# Fitting a minibinder to a bacterial DUF1036 protein

The surface this binder covers is a stretch of strands and neighbouring loops, rich in aromatic side chains, on a bacterial DUF1036 domain-containing protein. The 84-residue minibinder lays its third helix across the strands, meets the loops with its first helix and N-terminal segment, and runs its C-terminal tail alongside a strand.

Target sequence: MSLRFKNGYPSTIWTMIEWYHPGCPDGGDWEKAGWWKIDPGGSAIVYGDDLEDVNRYWYFYAQAADGAYWAGPYDEIVPYIAFDWCSNTANSNSFEIGMRELDINDNDDYTLTFVP

Starting binder sequence: SNKHIFSEEDFDELEELLMDLVAAMGGRLATAEEILSIAEEFAEEYIRENPLSPEEEEEVYDEAETFGMIFYIMYLRRNGGVQH

Backbone model:
């Protein structure tokens, strides 16, 4: 079972996710990871296990090489590098984004497609 | 992944170089090619100074490219990016 992101946008995207991880060892109750680079028409498995066992709500952010982006109101700090961090972690090369909520309902498997 | 060949100090230096580039633009936006050229040169200098396996060299280039592209995309967003 997995969370899959597909790129239905005509430019390459870089994307991240954040998910519920209570008592994350380095601080906070969420875990954030990125960046998946997904070329137009491509896809990536961004989480490789049963989704509903983790949480109904997942969070993501994506940005395209042409400057387009997919965002929402859930504030987060992410770095310019590949990362897999507890939510309270940051480094000196970090910046603020707004994540969008993804409701997977009761599915253990989900695909999100980025579109214009 | 949390494992990187570049140290945090190396990434700080790269960010400073990219910030210097964008500050020098004089009223135009830096292009992806200009930003990625700085990141590639940084990786090449690191490789010249550090003995690495071919796999590690590829990782250094990948780390620099990722940093440069995420920096560029954020730079574009701040200068009129389109939200979907």
């Amino acid at each position: 079972m997995s969370l899959r992101f597909k790129n239905g946008y005509p430019s390459t995207i870089w994307t991240m996710i954040e998910w519920y991880h209570p008592g994350c060892p380095d601080g906070g109750d969420w875990e954030k990871a990125g960046w998946w680079k997904i070329d137009p028409g491509g896809s990536a498995i961004v989480y490789g296990d049963d989704l509903e066992d983790v949480n109904r709500y997942w969070y993501f952010y994506a940005q395209a090489a042409d400057g387009a982006y997919w965002a929402g109101p859930y504030d987060e700090i992410v770095p310019y590098i590949a990362f897999d961090w507890c939510s309270n972690t940051a480094n000196s090369n970090s910046f603020e984004i707004g994540m969008r909520e993804l409701d997977i309902n009761d599915n253990d498997d989900y695909t999100l497609t980025f579109v214009p | 992944s949390n494992k990187h060949i570049f140290s945090e100090e190396d990434f700080d230096e790269l960010e400073e170089l990219l910030m210097d580039l964008v500050a020098a633009m004089g009223g135009r936006l830096a292009t992806a090619e200009e930003i990625l050229s700085i990141a590639e040169e940084f990786a090449e200098e690191y490789i010249r100074e550090n003995p690495l396996s071919p796999e590690e060299e590829e990782e250094v280039y990948d780390e620099a490219e990722t940093f440069g592209m995420i920096f560029y995309i954020m730079y574009l967003r701040r200068n009129g990016g389109v939200q979907h």

All structures and binding effects here are computed by a structure prediction model, not measured. Each mutant carries substitutions in the binder and is compared with the reference, the best design so far, which is initially the starting binder. Substitutions carry forward only when a mutant becomes the reference.

## Glu8Ile/Arg77Glu

Binder Glu8, in helix 1, hydrogen-bonds to target Ser92. Arg77, in helix 3, hydrogen-bonds to target Tyr61 and lies against Tyr61, Gln63 and Tyr69. What happens when both change?

Prediction: Computed binding goes down sharply. Ile8 only grazes the target, while Glu77 keeps the hydrogen bond but packs against target Tyr69 alone. Lost polar contacts, shorter reach and charge reversal may all contribute.

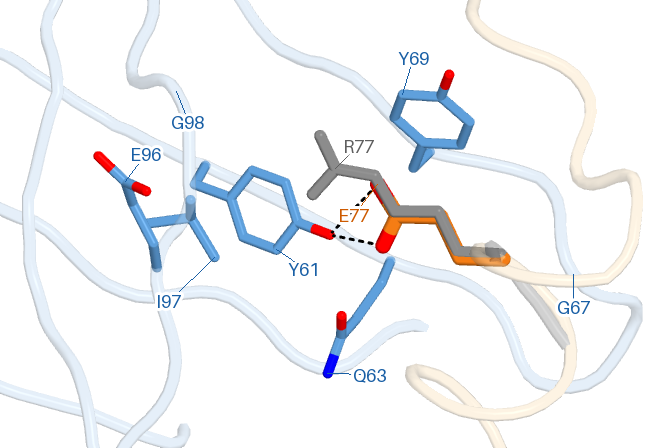
Arg77Glu, with the old side chain gray, the new one orange and target residues, including Tyr61, Gln63 and Tyr69, blue. The close-ups each come from a single predicted structure, whose polar contacts are dashed; some don't hold up in repeat predictions, and the text doesn't count them.

## Ser1Asp/Ile70Arg

Binder Ser1 hardly reaches the target, whereas Ile70, in helix 3, sits among target Trp14, Trp35, Tyr80 and Phe95. How do charged replacements fare?

Prediction: This mutant is a far poorer predicted binder. It cannot be placed on the target with confidence, so its contacts are unknown. Burying a charge in the aromatic pocket is the likeliest problem.

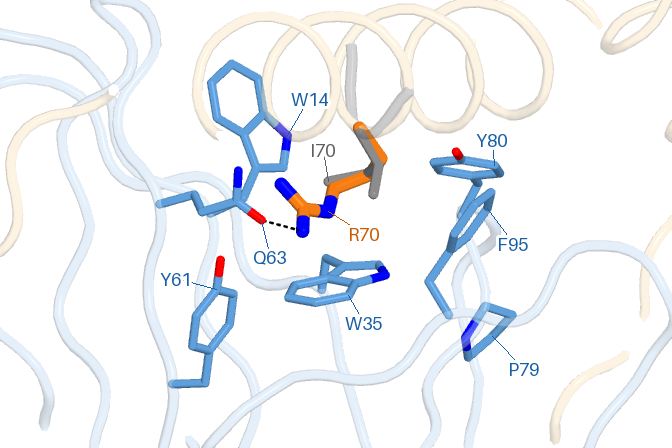
Ile70Arg with target Trp14, Trp35, Tyr80 and Phe95.

## Asn2Asp/Phe71Ser

Binder Asn2 hydrogen-bonds to target Trp85 and the Asp84 backbone, and Phe71, in helix 3, rests on target Tyr80. What do an acid and a small polar residue do here?

Prediction: Predicted affinity is much lower. Asp2 loses both bonds, and binder His4 lets go of target Ala82. Ser71 still meets target Tyr80, but probably offers it too little nonpolar surface.

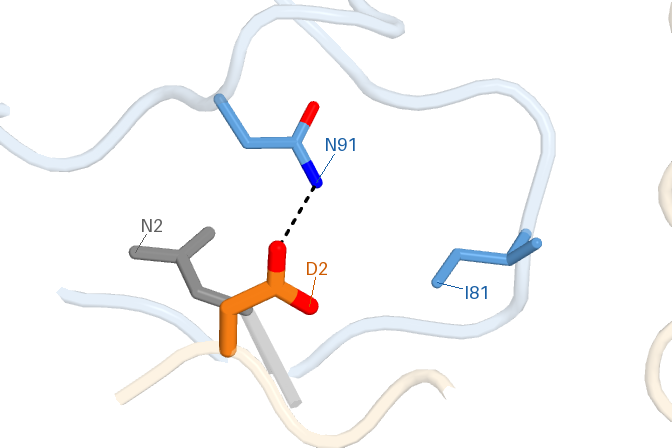
Asn2Asp with target Ile81 and Asn91, the old binder overlaid on the new pose.

## Ile70Val/His84Val

Binder Ile70 occupies the aromatic pocket. His84 ends the tail, touching target Tyr9, Ala68, Trp70 and Pro116 while its backbone bonds to Tyr69 and Arg100. How does valine serve at both sites?

Prediction: Computed binding is about the same, and the reference stays. Val70 loses target Trp14, and Val84 loses Tyr9 and Ala68. The tail keeps its backbone bonds and adds one to target Gly67, which may compensate.

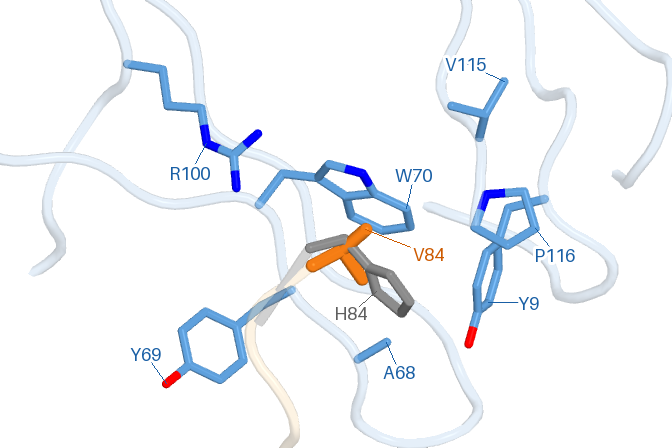
His84Val with target Tyr9, Trp70 and Pro116.

## Arg77Asn/Arg78Ser

Binder Arg77 spans target Tyr61, Gln63 and Tyr69, while its neighbour Arg78 just brushes target Phe95. What follows from shortening both?

Prediction: The mutant is predicted to bind much worse. Asn77 hydrogen-bonds to target Tyr61 and Gln63 but no longer packs against them, and binder Asn2 loses its bond to target Trp85. Hydrogen bonding alone seems not to replace arginine's length and charge.

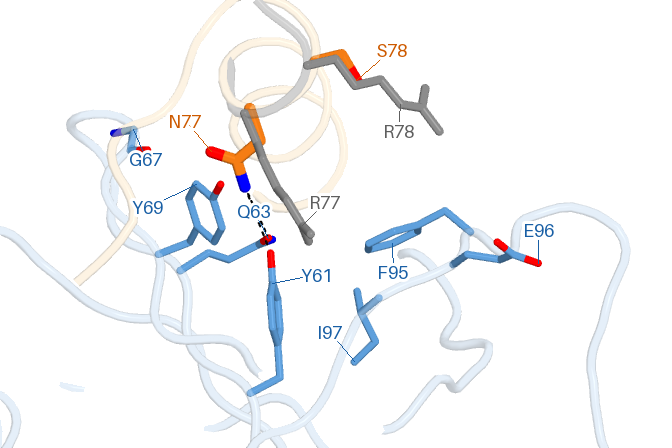
Arg77Asn/Arg78Ser with target Tyr61, Gln63, Tyr69 and Phe95.

## Asn2His/Phe71Met

Binder Asn2 bonds to target Asp84 and Trp85, and Phe71 leans on target Tyr80. How do histidine and methionine compare?

Prediction: Predicted affinity is essentially unchanged, so neither is kept. His2 settles against target Ala82 and Phe83, and Met71 retains the Tyr80 contact. A sizeable nonpolar side chain apparently suffices at binder position 71, even without a ring.

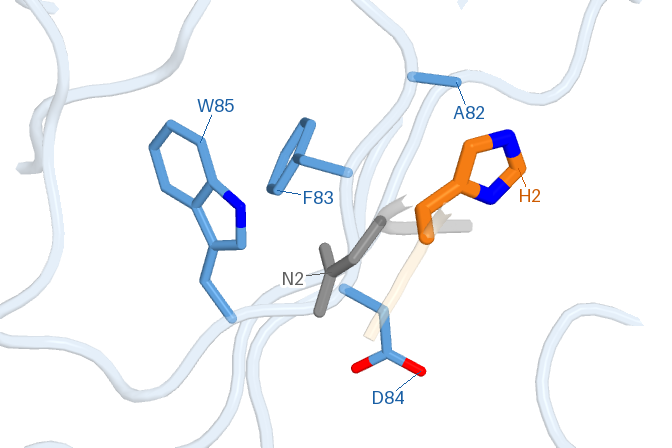
Asn2His with target Ala82, Phe83, Asp84 and Trp85.

## His84Phe

Binder His84 lies among target Tyr9, Ala68, Trp70 and Pro116. Does the kind of ring matter?

Prediction: Predicted affinity is higher, and this mutant becomes the reference. Phe84 has the same neighbours and backbone bonds as histidine. Its larger, nonpolar ring probably suits this hydrophobic site better and costs less to remove from water.

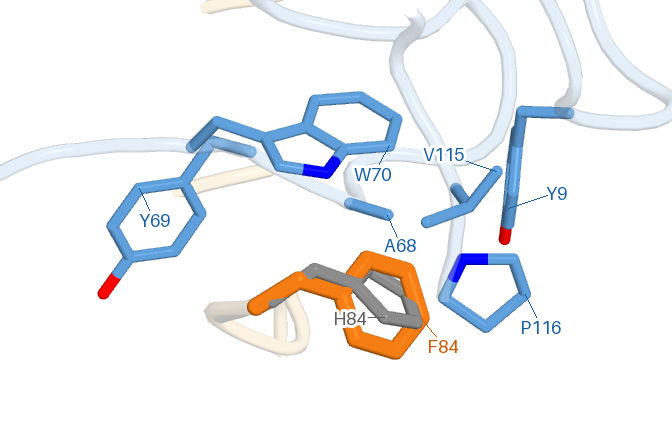
His84Phe with target Tyr9, Ala68, Trp70 and Pro116.

## Phe71Pro/Gln83Leu

Binder Phe71 contacts target Tyr80, and Gln83, in the tail, hydrogen-bonds to target Tyr69 and the Ala71 backbone. What do proline and leucine bring?

Prediction: Computed binding falls steeply. Leu83 trades its hydrogen bonds for packing against target Tyr69, Trp70 and Ala71. Pro71 still touches target Tyr80, but helix 1 loses its bonds to Ser92. Proline lacks a backbone NH and may distort helix 3, shifting the interface.

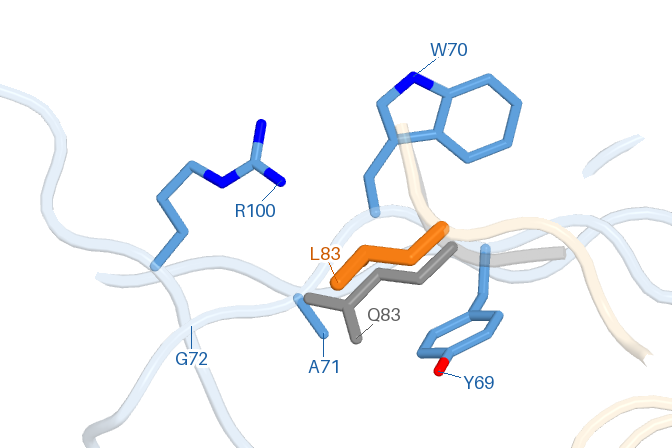
Gln83Leu with target Tyr69, Trp70 and Ala71.

## Asn2His

Binder Asn2 still hydrogen-bonds to target Asp84 and Trp85. What does histidine do on its own?

Prediction: Computed binding holds roughly level, leaving the reference in place. His2 again lies against target Ala82 and Phe83, suggesting that packing can stand in for these hydrogen bonds.

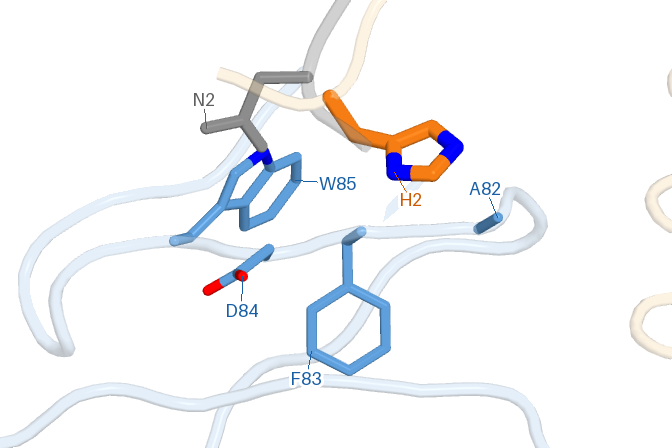
Asn2His beside target Ala82, Phe83, Asp84 and Trp85.

## Ala32Glu/Val82Lys

Binder Ala32, in helix 2, has no lasting contact with the target, and Val82 pairs its backbone with that of target Tyr69. Does adding charges here change anything?

Prediction: The mutant is predicted to bind better and becomes the reference. Glu32 stays off the interface and Lys82 keeps the same backbone bond, so the contacts do not explain the gain.

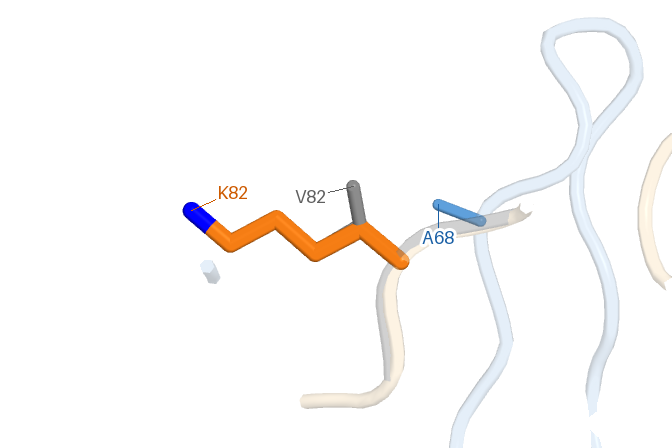
Val82Lys with target Ala68.

## Arg77His/Gly81Met

Binder Arg77 bonds to target Tyr61 and lies against it and Tyr69, while Gly81, in the tail, skims target Gly67 and Tyr69. How does this pair fare?

Prediction: Predicted affinity is far lower. Met81 reaches target Gly67, but His77 loses Tyr61 entirely, and binder Gln83 loses its bond to target Ala71. Histidine may be too short, and replacing a flexible glycine may strain the tail.

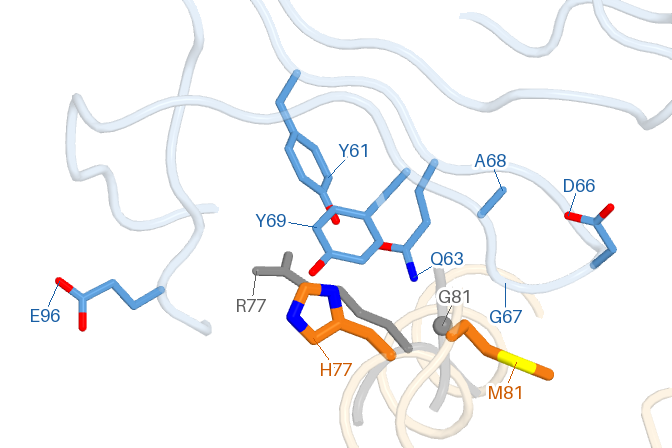
Arg77His/Gly81Met with target Tyr61, Gly67 and Tyr69.

## Thr66Val/Ile70Val

In the reference, binder Thr66 in helix 3 only grazes target Tyr80 and Ala82, and Ile70 fills the aromatic pocket one turn along. What do two valines do?

Prediction: Computed binding goes up, giving a new reference. Val66 packs against target Trp14 and Ile81, and Val70 touches all four pocket aromatics. Exchanging threonine's hydroxyl for a methyl plausibly extends the hydrophobic contact, though neither substitution is tested alone.

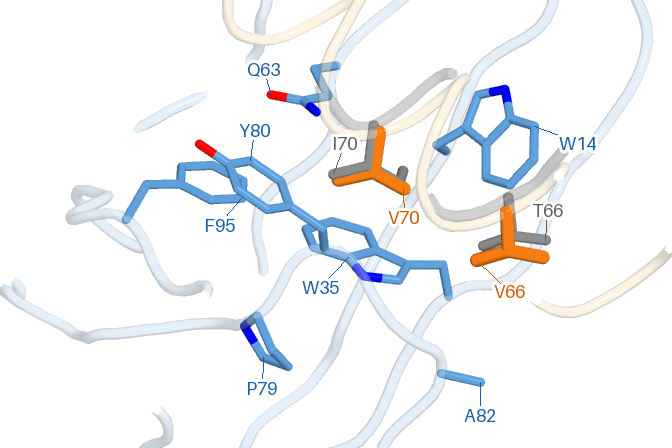
Thr66Val/Ile70Val with target Trp14, Trp35, Tyr80 and Phe95.

## Glu15Lys/Phe84Lys

Binder Glu15, in helix 1, touches target Tyr80 and hydrogen-bonds to Asn93. Binder Phe84 sits among target Tyr9, Ala68, Trp70 and Pro116. What if both become lysine?

Prediction: This is a poorer predicted binder. Lys15 preserves both contacts, while Lys84 loses target Pro116. A charged, flexible chain probably fits that nonpolar site less well than a ring.

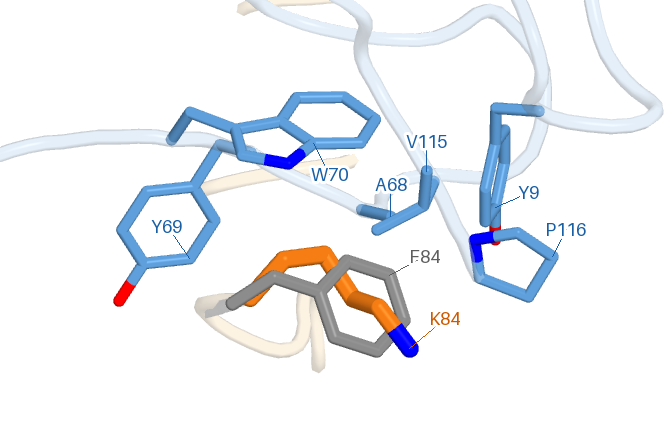
Phe84Lys with target Tyr9, Trp70 and Pro116.

## Phe67Leu/Phe84Val

Binder Phe67, in helix 3, covers target Tyr80, Ile81 and Asn93, and Phe84 occupies the site beside target Trp70. How do smaller aliphatic residues compare?

Prediction: Computed binding drops a long way. Leu67 loses target Asn93, Val84 loses Tyr9, Ala68 and the bond to Arg100, and helix 1 contacts rearrange. The smaller side chains likely underfill their sites.

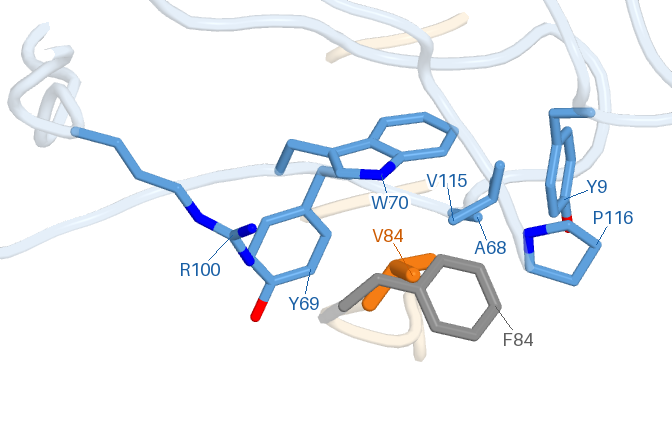
Phe84Val with target Tyr9, Ala68, Trp70 and Arg100.

## Phe11Leu/Arg77Gln

Binder Phe11, in helix 1, rests on target Ile81, and Arg77 bridges target Tyr61 and Tyr69. What is the effect of leucine and glutamine?

Prediction: Predicted affinity is lower. Leu11 adds contact with target Asn93, and Gln77 bonds to Tyr61 and Gln63 but packs only against Tyr69. Binder Phe67 also loses target Ile81. The new bonds apparently do not repay the losses.

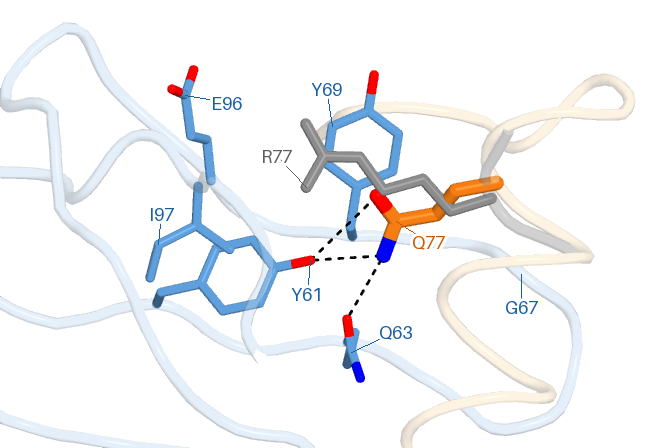
Arg77Gln with target Tyr61, Gln63 and Tyr69.

## Glu8Leu/Asp12Asn

Binder Glu8 and Asp12 both hydrogen-bond to target Ser92, and Asp12 also bonds to target Asn93. What happens when these helix 1 acids become neutral?

Prediction: The mutant is predicted to bind worse. Both new side chains make only glancing contact, and the hydrogen bonds disappear. Carboxylates seem well suited to accepting bonds from this polar loop.

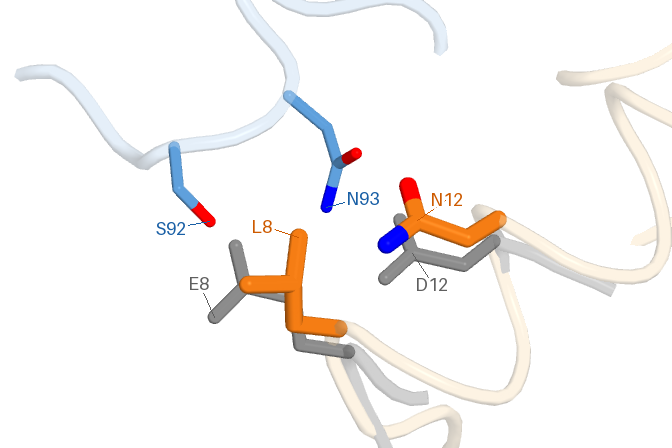
Glu8Leu/Asp12Asn with target Ser92 and Asn93, the old binder overlaid on the new pose.

## Arg78Met

Binder Arg78 has only marginal contact with target Phe95. Does removing its charge matter?

Prediction: Predicted affinity stays about the same, as does the reference. Met78 finds no steady partner, consistent with a peripheral position. Binder Arg77 stops packing against target Tyr61 but gains a bond to the Glu96 backbone, perhaps an even trade.

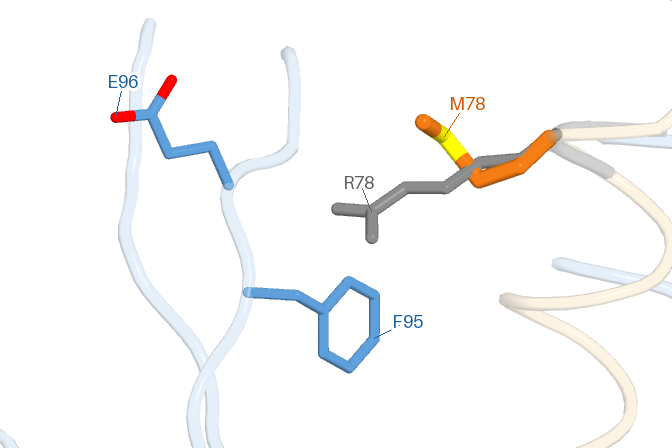
Arg78Met with target Phe95 and Glu96.

## Tyr72Gly/Phe84Tyr

Binder Tyr72, in helix 3, scarcely meets target Ala65, while Phe84 nestles against target Tyr9, Ala68, Trp70 and Pro116. What comes of removing one ring and adding a hydroxyl to the other?

Prediction: Computed binding goes down. Tyr84 keeps phenylalanine's contacts, but binder Leu76 leaves target Asp66 and Gly67. Glycine may loosen the helix, although a cost from the hydroxyl cannot be excluded.

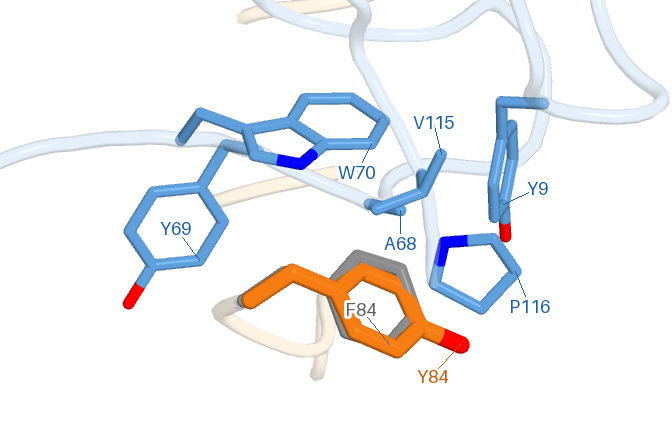
Phe84Tyr with target Tyr9, Ala68, Trp70 and Pro116.

## Asn2Ile/Glu15His

Binder Asn2 hydrogen-bonds to target Asp84 and Trp85, and Glu15 touches target Tyr80 and bonds to Asn93. How do isoleucine and histidine fare?

Prediction: This is a better predicted binder, and it becomes the reference. Ile2 lies along target Ala82, Phe83 and Asp84, and His15 against Tyr80 and Asn93. Packing may be worth more here than hydrogen bonds that compete with water, but the two contributions cannot be separated.

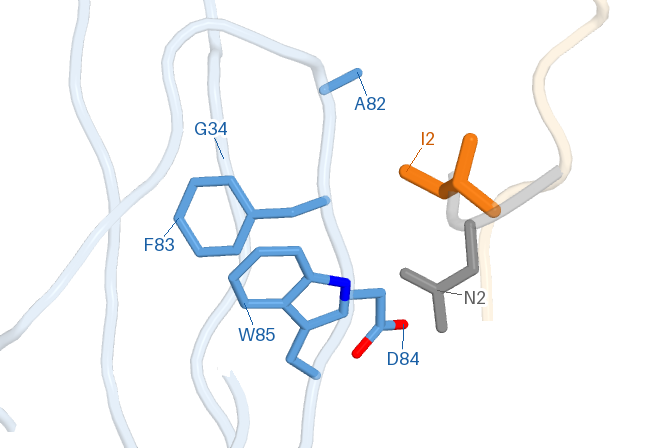
Asn2Ile with target Ala82, Phe83, Asp84 and Trp85.

## What this target wants from a binder

The best design combines His84Phe, Ala32Glu/Val82Lys, Thr66Val/Ile70Val and Asn2Ile/Glu15His. Its predicted affinity is far higher than the starting binder's, and its interface is modelled with confidence.

Final binder sequence: SIKHIFSEEDFDELHELLMDLVAAMGGRLATEEEILSIAEEFAEEYIRENPLSPEEEEEVYDEAEVFGMVFYIMYLRRNGGKQF

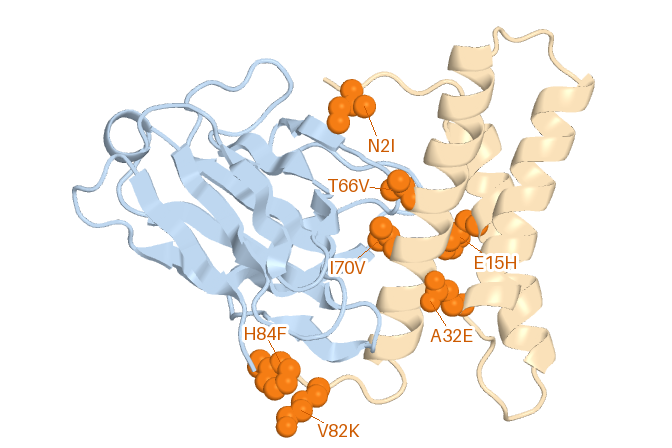
The final complex, with the target pale blue, the binder pale orange and side chains that differ from the start as orange spheres.

Most substitutions come in pairs, so preferences at single positions are largely inferred. The predictions favor a nonpolar face on helix 3: binder Val66, Phe67, Val70 and a large hydrophobic residue at 71, supported by Met69, Ile73 and Met74, covering target Trp14, Trp35, Tyr80, Ile81 and Phe95. They also favor arginine at binder position 77, since every mutant replacing it has lower predicted affinity.

At the edges, the predictions favor a tail whose backbone pairs with target Tyr69 and which ends in Phe84, the only gain traced to a single substitution. Binder Glu8 and Asp12 suit the loop at target Ser92 and Asn93, while binder positions 2 and 15 accept side chains that pack instead of hydrogen-bonding.

The predictions argue against charge in the aromatic pocket, proline or glycine within helix 3, smaller side chains at binder positions 67 and 77, serine at 71, and valine or lysine in place of Phe84.